Fitting a Helical Minibinder to SsrA-Binding Protein

A surface that mixes exposed hydrophobic side chains with charged ones poses a double problem: a binder must cover the first without leaving the second short of water or partners. Such a site on the bacterial SsrA-binding protein was the target here for a 92-residue minibinder. All structures and binding outcomes were computed by a model, and none was measured in an assay.

Target sequence: MHGKLLAKNKQVFAEYEILDTFEAGMKLTGPEVKSVKSGQIKLLGSFASLNPSNGLLRLTGAHISPYKPAAGAQMNYDPTRPRVLLMNKKEITSLIGKLKEKRLSLVPLSIYSKSGIIKVELGLVRGKKQYEKREQLKKRDIERDIGRRLKS

Starting binder: DDEEDDEDLEEMRRLANEIREAVEEGDVDEIERKMSKLNRIAMQSSAVSKELKNAVGDLFEEVNQYFLSLIDEDEADEALEAAERVLEVIDQ

Predicted structure:
Amino acid sequence: MHGKLLAKNKQVFAEYEILDTFEAGMKLTGPEVKSVKSGQIKLLGSFASLNPSNGLLRLTGAHISPYKPAAGAQMNYDPTRPRVLLMNKKEITSLIGKLKEKRLSLVPLSIYSKSGIIKVELGLVRGKKQYEKREQLKKRDIERDIGRRLKS
Amino acid sequence: DDEEDDEDLEEMRRLANEIREAVEEGDVDEIERKMSKLNRIAMQSSAVSKELKNAVGDLFEEVNQYFLSLIDEDEADEALEAAERVLEVIDQ
């Protein structure tokens, strides 16, 4: 997918193995589009899921800052409100099958603008629990302890 | 620092309890909100051990599977309603 990169969910690449990717649109208000195009979106901790109550694919926990020139018009704005993701039925069906079969999770990898339209790159991901040898895990624990002491 | 680390872990404890309560109530929206907050702390906080990160990851996977299982249950409810309509028509 080629477009202007607006945000990247950097921690996901460190914490997860990415098995597949999908492109989705995102239903946003006018002010939210302006904030996102300004790069004022944070993806850390967010994820996508199919809401069983309404069947909609939603992005939860993404933080979109209020657009300052429209701040008065955004009264009661929740910057982390869930947002509907737009994907065709064939892709949603394939996604559901993969999520069930492999016990995967769906997270946003990046936000970009493609011909002026905001798009979300979604990753089907698996945690990296068993990728390190015992010695590497022991080494990291020692480094973490050192880091904590330096911080205090 | 040590105080910030303690606050992060206490918040994670609260969020995990809130997720448990939301699951018991079937409140999908609340589960989603609390899970995203828990994920954020687990990914950003230096206080979070590898073991705790793995446990949060396990919870995240189970939450996703739980949501998928609810979708299948809703489909079964629709089939039950259709069967009931057939029976109603027969009994007319």
């Amino acid at each position: 997918m080629h477009g202007k990169l607006l945000a990247k969910n950097k921690q996901v690449f460190a914490e997860y193995e990415i098995l597949d990717t999908f492109e989705a649109g995102m239903k946003l208000t006018g002010p939210e589009v302006k904030s996102v195009k300004s790069g004022q979106i944070k993806l850390l901790g967010s994820f996508a899921s199919l809401n069983p109550s309404n069947g909609l694919l939603r992005l939860t926990g993404a933080h979109i800052s209020p657009y300052k020139p429209a701040a008065g018009a955004q009264m009661n704005y929740d910057p982390t409100r869930p947002r509907v993701l737009l994907m065709n039925k064939k892709e949603i069906t394939s996604l559901i099958g993969k999520l069930k079969e492999k016990r995967l999770s769906l997270v946003p990898l990046s936000i970009y603008s493609k011909s002026g339209i905001i798009k979300v790159e979604l990753g089907l991901v698996r945690g990296k629990k068993q990728y390190e040898k015992r010695e590497q895990l022991k080494k990291r624990d020692i480094e973490r302890d050192i880091g904590r002491r330096l911080k205090s | 620092d040590d105080e910030e680390d303690d606050e992060d872990l206490e918040e994670m404890r609260r969020l995990a309890n809130e997720i448990r309560e939301a699951v018991e109530e079937g409140d999908v929206d609340e589960i989603e909100r609390k899970m995203s907050k828990l994920n954020r702390i687990a990914m950003q906080s230096s206080a979070v051990s590898k073991e705790l990160k793995n446990a949060v990851g396990d919870l995240f996977e189970e939450v996703n599977q739980y949501f998928l299982s609810l979708i299948d249950e809703d489909e079964a409810d629709e089939a039950l309603e259709a069967a009931e309509r057939v029976l109603e028509v027969i009994d007319q």

The binder's second and third helices lay across the target's strand residues Phe47 and Ser49, reaching Glu15 on one flank and Lys100 and Arg103 on another. Each variant was compared with its parent sequence, the best design up to that point. Substitutions always refer to the binder.

1. Modeling suggested that, upon E62Q and Q65D in helix 3, the binder lost affinity. Glu62 had formed a salt bridge with the target's Arg103, whereas neutral Gln62 found no steady partner. Gln65 had hydrogen-bonded to the backbone of target Leu99, but the shorter Asp65 only grazed Lys102 and Arg103. Either loss could have been responsible, and the parent was kept.

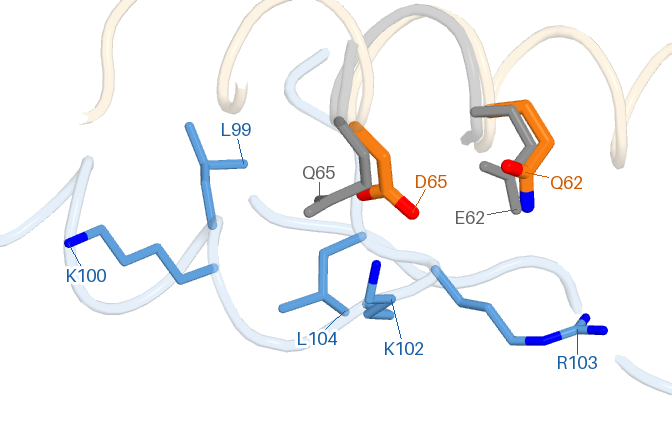
E62Q and Q65D near target Leu99, Lys102 and Arg103, with old side chains in gray, new ones in orange and target residues in blue. Dashes in these pictures mark polar contacts in a single prediction; some don't hold up in repeat predictions, and the text doesn't count them.

2. The pair M43L and F60L was a predicted winner for binding. In helix 2, Leu43 kept Met43's contact with target Leu44 and exchanged Gln11 and Tyr16 for Glu15. In helix 3, Leu60 still covered target Phe47 and Ser105, though no longer Val107. The compact leucines may have let the helices settle differently, since binder Asn39, Glu61 and Leu68 gained contacts while Asn64 lost a hydrogen bond. Both substitutions entered the parent sequence.

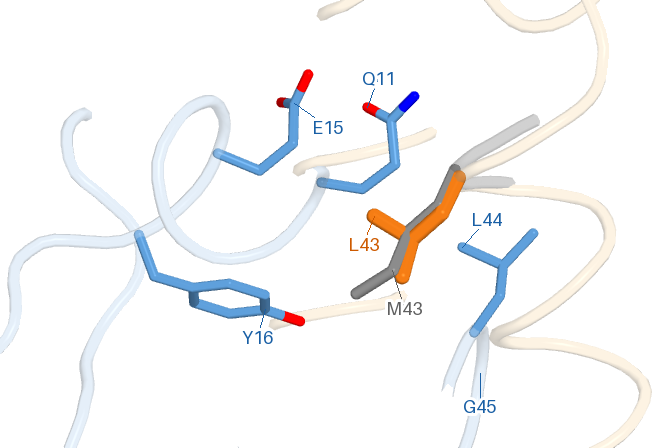
M43L beside target Gln11, Glu15, Tyr16 and Leu44.

3. The complex bearing N39F and E61H was likely no different in strength from that of the parent. Phe39, in helix 2, gave up asparagine's hydrogen bond to the backbone of target Gly45 but spread over Tyr16, Gly45, Ser46 and Val107. His61 hydrogen-bonded to the backbone of target Leu104. Binder Ser36, Gln65 and Leu68 each lost some packing, which may have offset the gains. Neither substitution was kept.

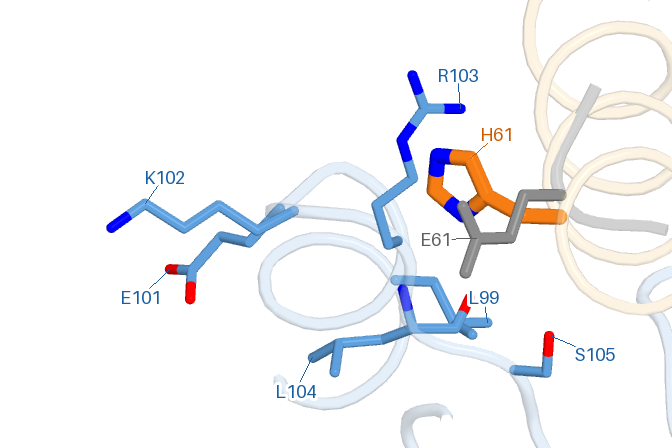
E61H near target Arg103 and Leu104, with the old binder laid onto the new pose.

4. E32S with L60K was likely a severe setback. Glu32, in helix 2, had packed against target Phe47 and Thr60, hydrogen-bonded to Ser49 and paired with Arg58, while binder Leu60 had also covered Phe47. The model could not place this variant with confidence, so its contacts were unknown. Serine was probably too short to replace glutamate, and lysine would have brought charge onto a hydrophobic patch.

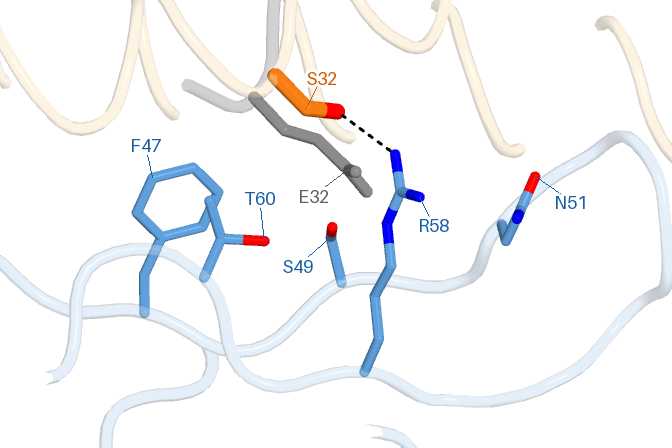
E32S with target Phe47, Ser49, Arg58 and Thr60.

5. With E32D and K53H, binding was expected to fall far below that of the parent. Asp32 preserved the links to target Ser49 and Arg58 and added a hydrogen bond to Thr60, so its contacts did not explain the decline. In helix 3, however, His53 lost the salt bridge that Lys53 had made with target Glu15. Histidine, shorter and mostly uncharged, was the more evident suspect, although the two effects were not separated.

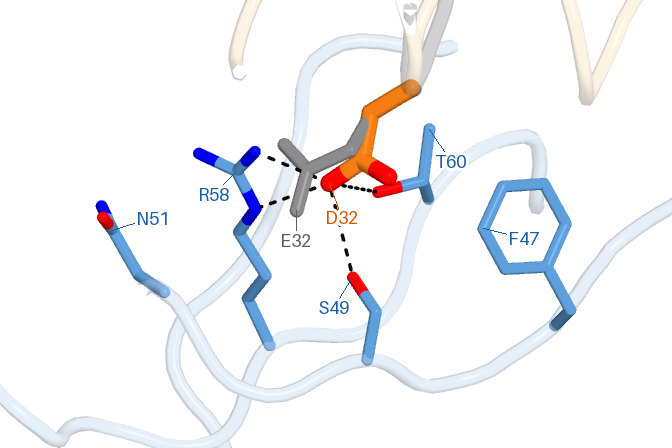
E32D among target Phe47, Ser49, Arg58 and Thr60.

6. Modeling suggested a large loss of affinity upon E61K and Q65N. Lys61 no longer packed on target Leu104 and set a positive charge beside Arg103. Asn65, one methylene shorter than glutamine, lost the hydrogen bond to the backbone of target Leu99. As with Asp65, insufficient reach was a plausible cause.

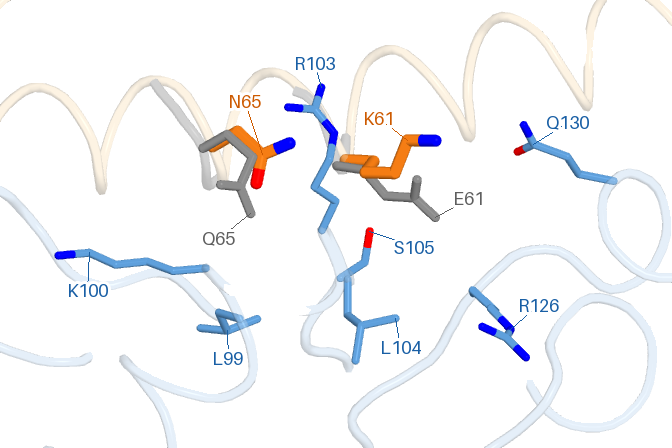
E61K and Q65N near target Leu99, Arg103 and Leu104.

7. L43I with L70F was a heavy loser for predicted binding. Leu43 had rested against target Glu15 and Leu44, and Leu70, in helix 3, against Pro52. No reliable pose emerged to show what replaced these contacts. Both positions stayed hydrophobic, so shape may have been at fault: isoleucine branches close to the backbone, and phenylalanine needs more room.

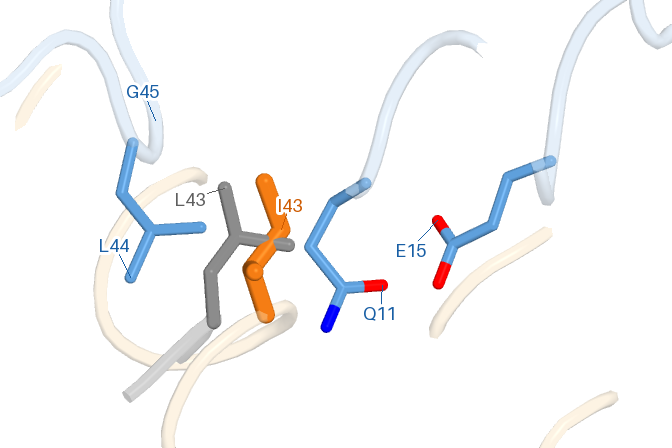
L43I with target Gln11, Glu15 and Leu44.

8. The complex bearing L68F and D72N, both in helix 3, was likely much looser than the parent's. Phe68 retained leucine's packing on target Ile96 and Leu99 but not on Lys100. Neutral Asn72 lost the salt bridge that Asp72 had made with that same lysine. Lys100 was thus deprived of both partners, and this variant alone could not show which substitution mattered more.

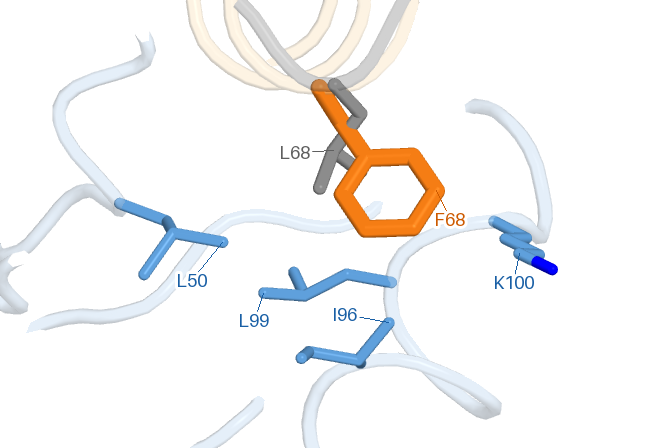
L68F beside target Leu50, Ile96, Leu99 and Lys100.

9. E61H with F67V was likely a wash. His61 again hydrogen-bonded to the backbone of target Leu104, and also touched Lys102. In helix 3, Phe67 had spanned target Ser49 and Pro52, whereas the smaller Val67 reached only the proline. Either the ring was dispensable or histidine compensated for its removal. The parent stood.

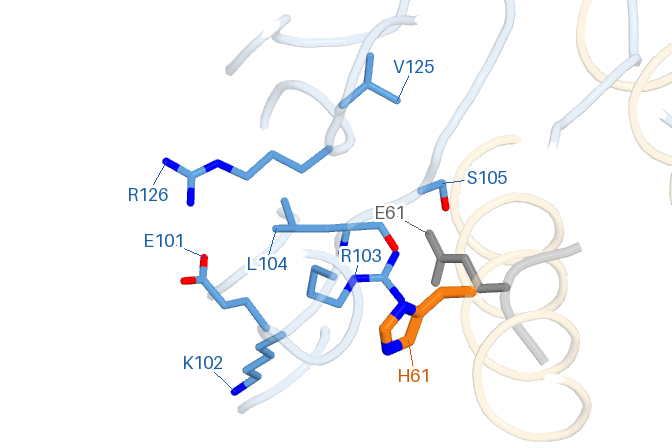
E61H beside target Lys102, Arg103 and Leu104.

10. With K50D and D58K in helix 3, binding was expected to stay level with the parent's. Asp50 abandoned Lys50's packing against target Lys129. Asp58 had no steady partner in the parent, and Lys58 brought a like charge close to target Arg103. That two charge reversals were tolerated suggested that neither original side chain contributed much. Neither change was adopted.

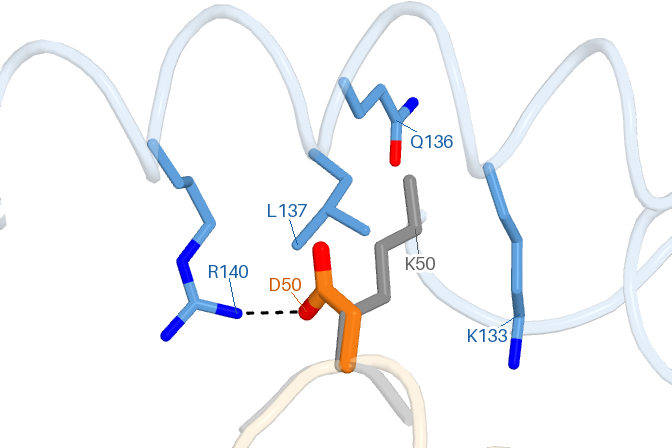
K50D with target Lys133, Gln136, Leu137 and Arg140, the old binder laid onto the new pose.

11. Modeling suggested that K53Y and Q65E cost the binder a great deal of affinity. Tyr53 packed on target Glu15 but could not form lysine's salt bridge. Glu65 gained a salt bridge to target Arg103, yet lost the hydrogen bond to Leu99, whose backbone carbonyl would need a donor that a carboxylate lacks. Both lost interactions had also been missing from earlier variants predicted to bind less well.

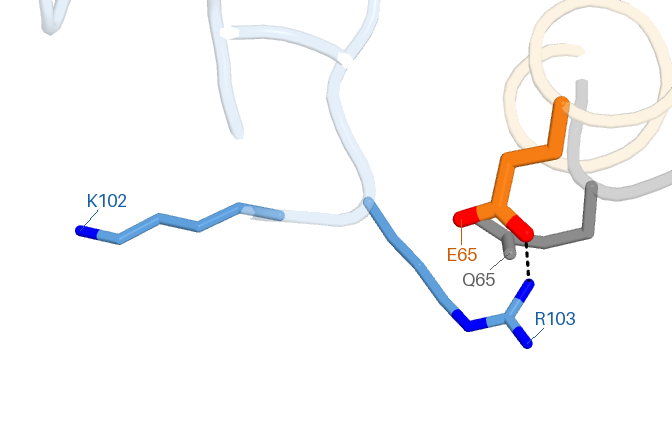
Q65E near target Lys102 and Arg103, with the old binder laid onto the new pose.

12. Q44R with K50R came out as a winner for predicted binding. In helix 2, Arg44 only brushed target Leu44, on which glutamine had packed. Arg50 left target Lys129 and formed a salt bridge with Glu15, already the partner of binder Lys53. Binder Asn64 also gained a hydrogen bond to the backbone of target Leu104. The new ion pair was the likeliest explanation, though it was not isolated. Both arginines were carried forward.

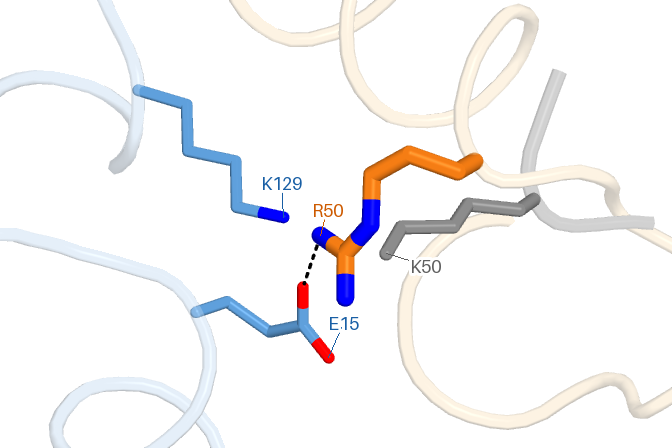
K50R with target Glu15 and Lys129.

13. The complex bearing F67Y and D72N was likely far looser than that of the new parent. Tyr67 packed on target Ser49 and Pro52 as phenylalanine had, but Asn72 made only glancing contact with Lys100. Both variants containing D72N had now fared badly, which implicated the lost salt bridge, although a cost from the tyrosine hydroxyl could not be excluded.

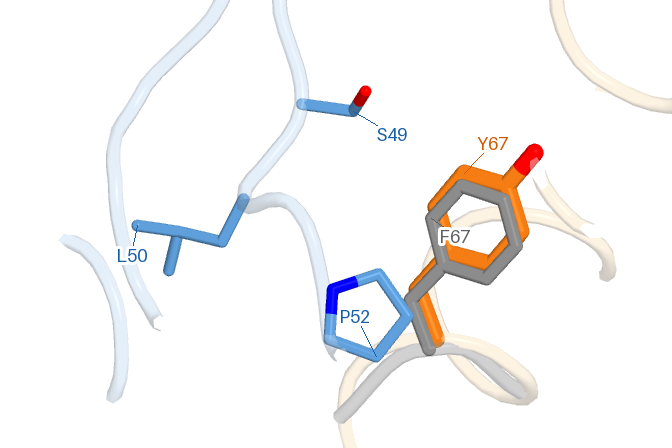
F67Y against target Ser49, Leu50 and Pro52.

14. E32R with F67V was likely a major setback. Arg32 kept its contacts with target Phe47 and Ser49 but faced Arg58 with a like charge, turning attraction into repulsion. Val67 scarcely reached target Leu50 and Pro52, and binder Ile71 slipped off the proline. Because F67V had been tolerated in variant 9, the charge reversal was the more probable cause.

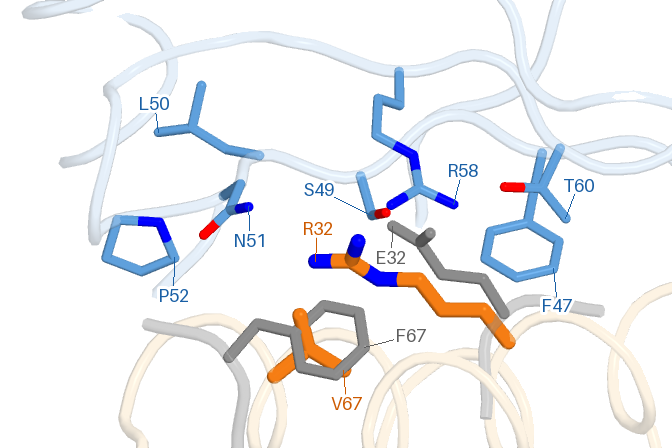
E32R and F67V along target Phe47, Ser49, Pro52 and Arg58.

15. With N39F and L68F, binding was expected to increase over the parent's. Phe39 again covered target Tyr16, Gly45, Ser46 and Val107, and binder Ser36 took over hydrogen bonding to the Gly45 backbone. Phe68 kept target Ile96, Leu99 and Lys100 and extended to Leu50. Here Asp72 was intact, further implicating D72N in variant 8. Broader nonpolar coverage probably helped, but neither ring could be credited alone. Both joined the parent sequence.

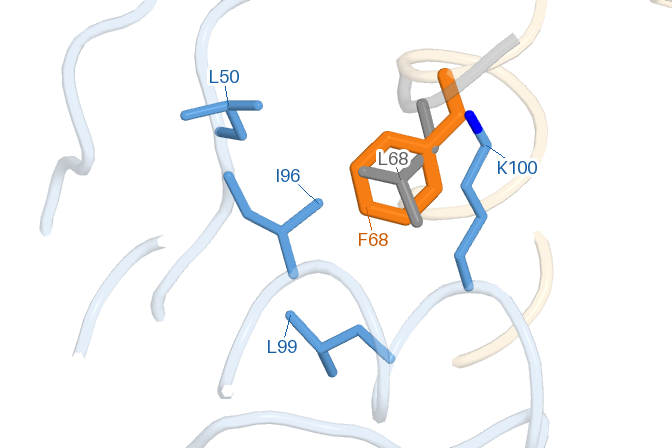
L68F against target Leu50, Ile96, Leu99 and Lys100.

16. Modeling suggested that, upon E61H and L87I, the binder lost affinity. His61 hydrogen-bonded to the backbone of target Lys102 and Leu104, but binder Glu62 lost its salt bridge to Arg103, which paired with binder Asp58 instead. Position 87, in helix 4, made no steady target contact with either side chain. As E61H had appeared in two neutral variants, an effect of Ile87 on the fold was possible, but the contacts did not settle the cause.

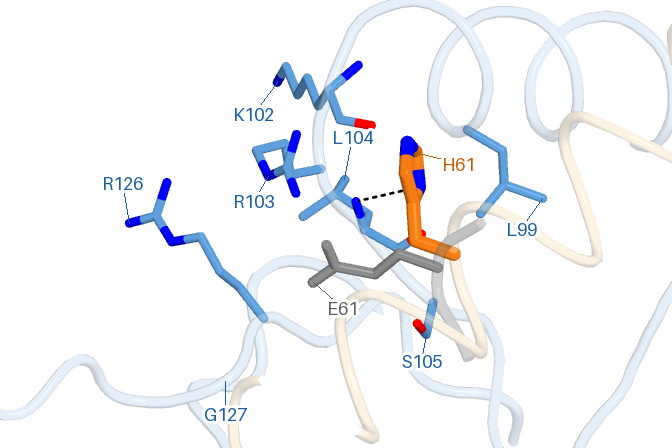
E61H near target Lys102, Arg103 and Leu104.

Variant 15 was the best design overall, carrying N39F, M43L, Q44R, K50R, F60L and L68F. Its interface was modeled with confidence, and it was predicted to bind far better than the starting binder.

Final binder: DDEEDDEDLEEMRRLANEIREAVEEGDVDEIERKMSKLFRIALRSSAVSRELKNAVGDLLEEVNQYFFSLIDEDEADEALEAAERVLEVIDQ

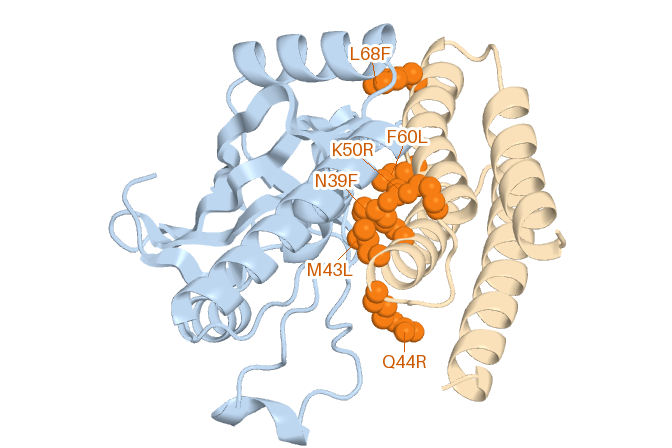
The final complex, with the target in pale blue, the binder in pale orange and the substituted side chains as orange spheres.

The predictions favored hydrophobic coverage of this site: binder Phe39 over target Tyr16 and Val107, Leu43 against Leu44, Leu60 on Phe47, and Phe68 against Leu50, Ile96 and Leu99. Binder Phe67, Leu70 and Ile71 covered target Pro52. Around these, the predictions favored matched polar partners: binder Glu32 for target Arg58 and Ser49, Asp72 for Lys100, Glu62 for Arg103, and Arg50 and Lys53 for Glu15. Position 65 appeared to need glutamine, which combined reach with a donor for the target backbone.

Subject to the caveat that every substitution was tested in a pair, the predictions argued against replacing Glu32, Lys53, Gln65 or Asp72, even with close relatives. They also disfavored lysine at binder position 60 or 61, and the combination of Ile43 with Phe70. Additional hydrogen bonds, such as those made by His61, did not assure tighter predicted binding.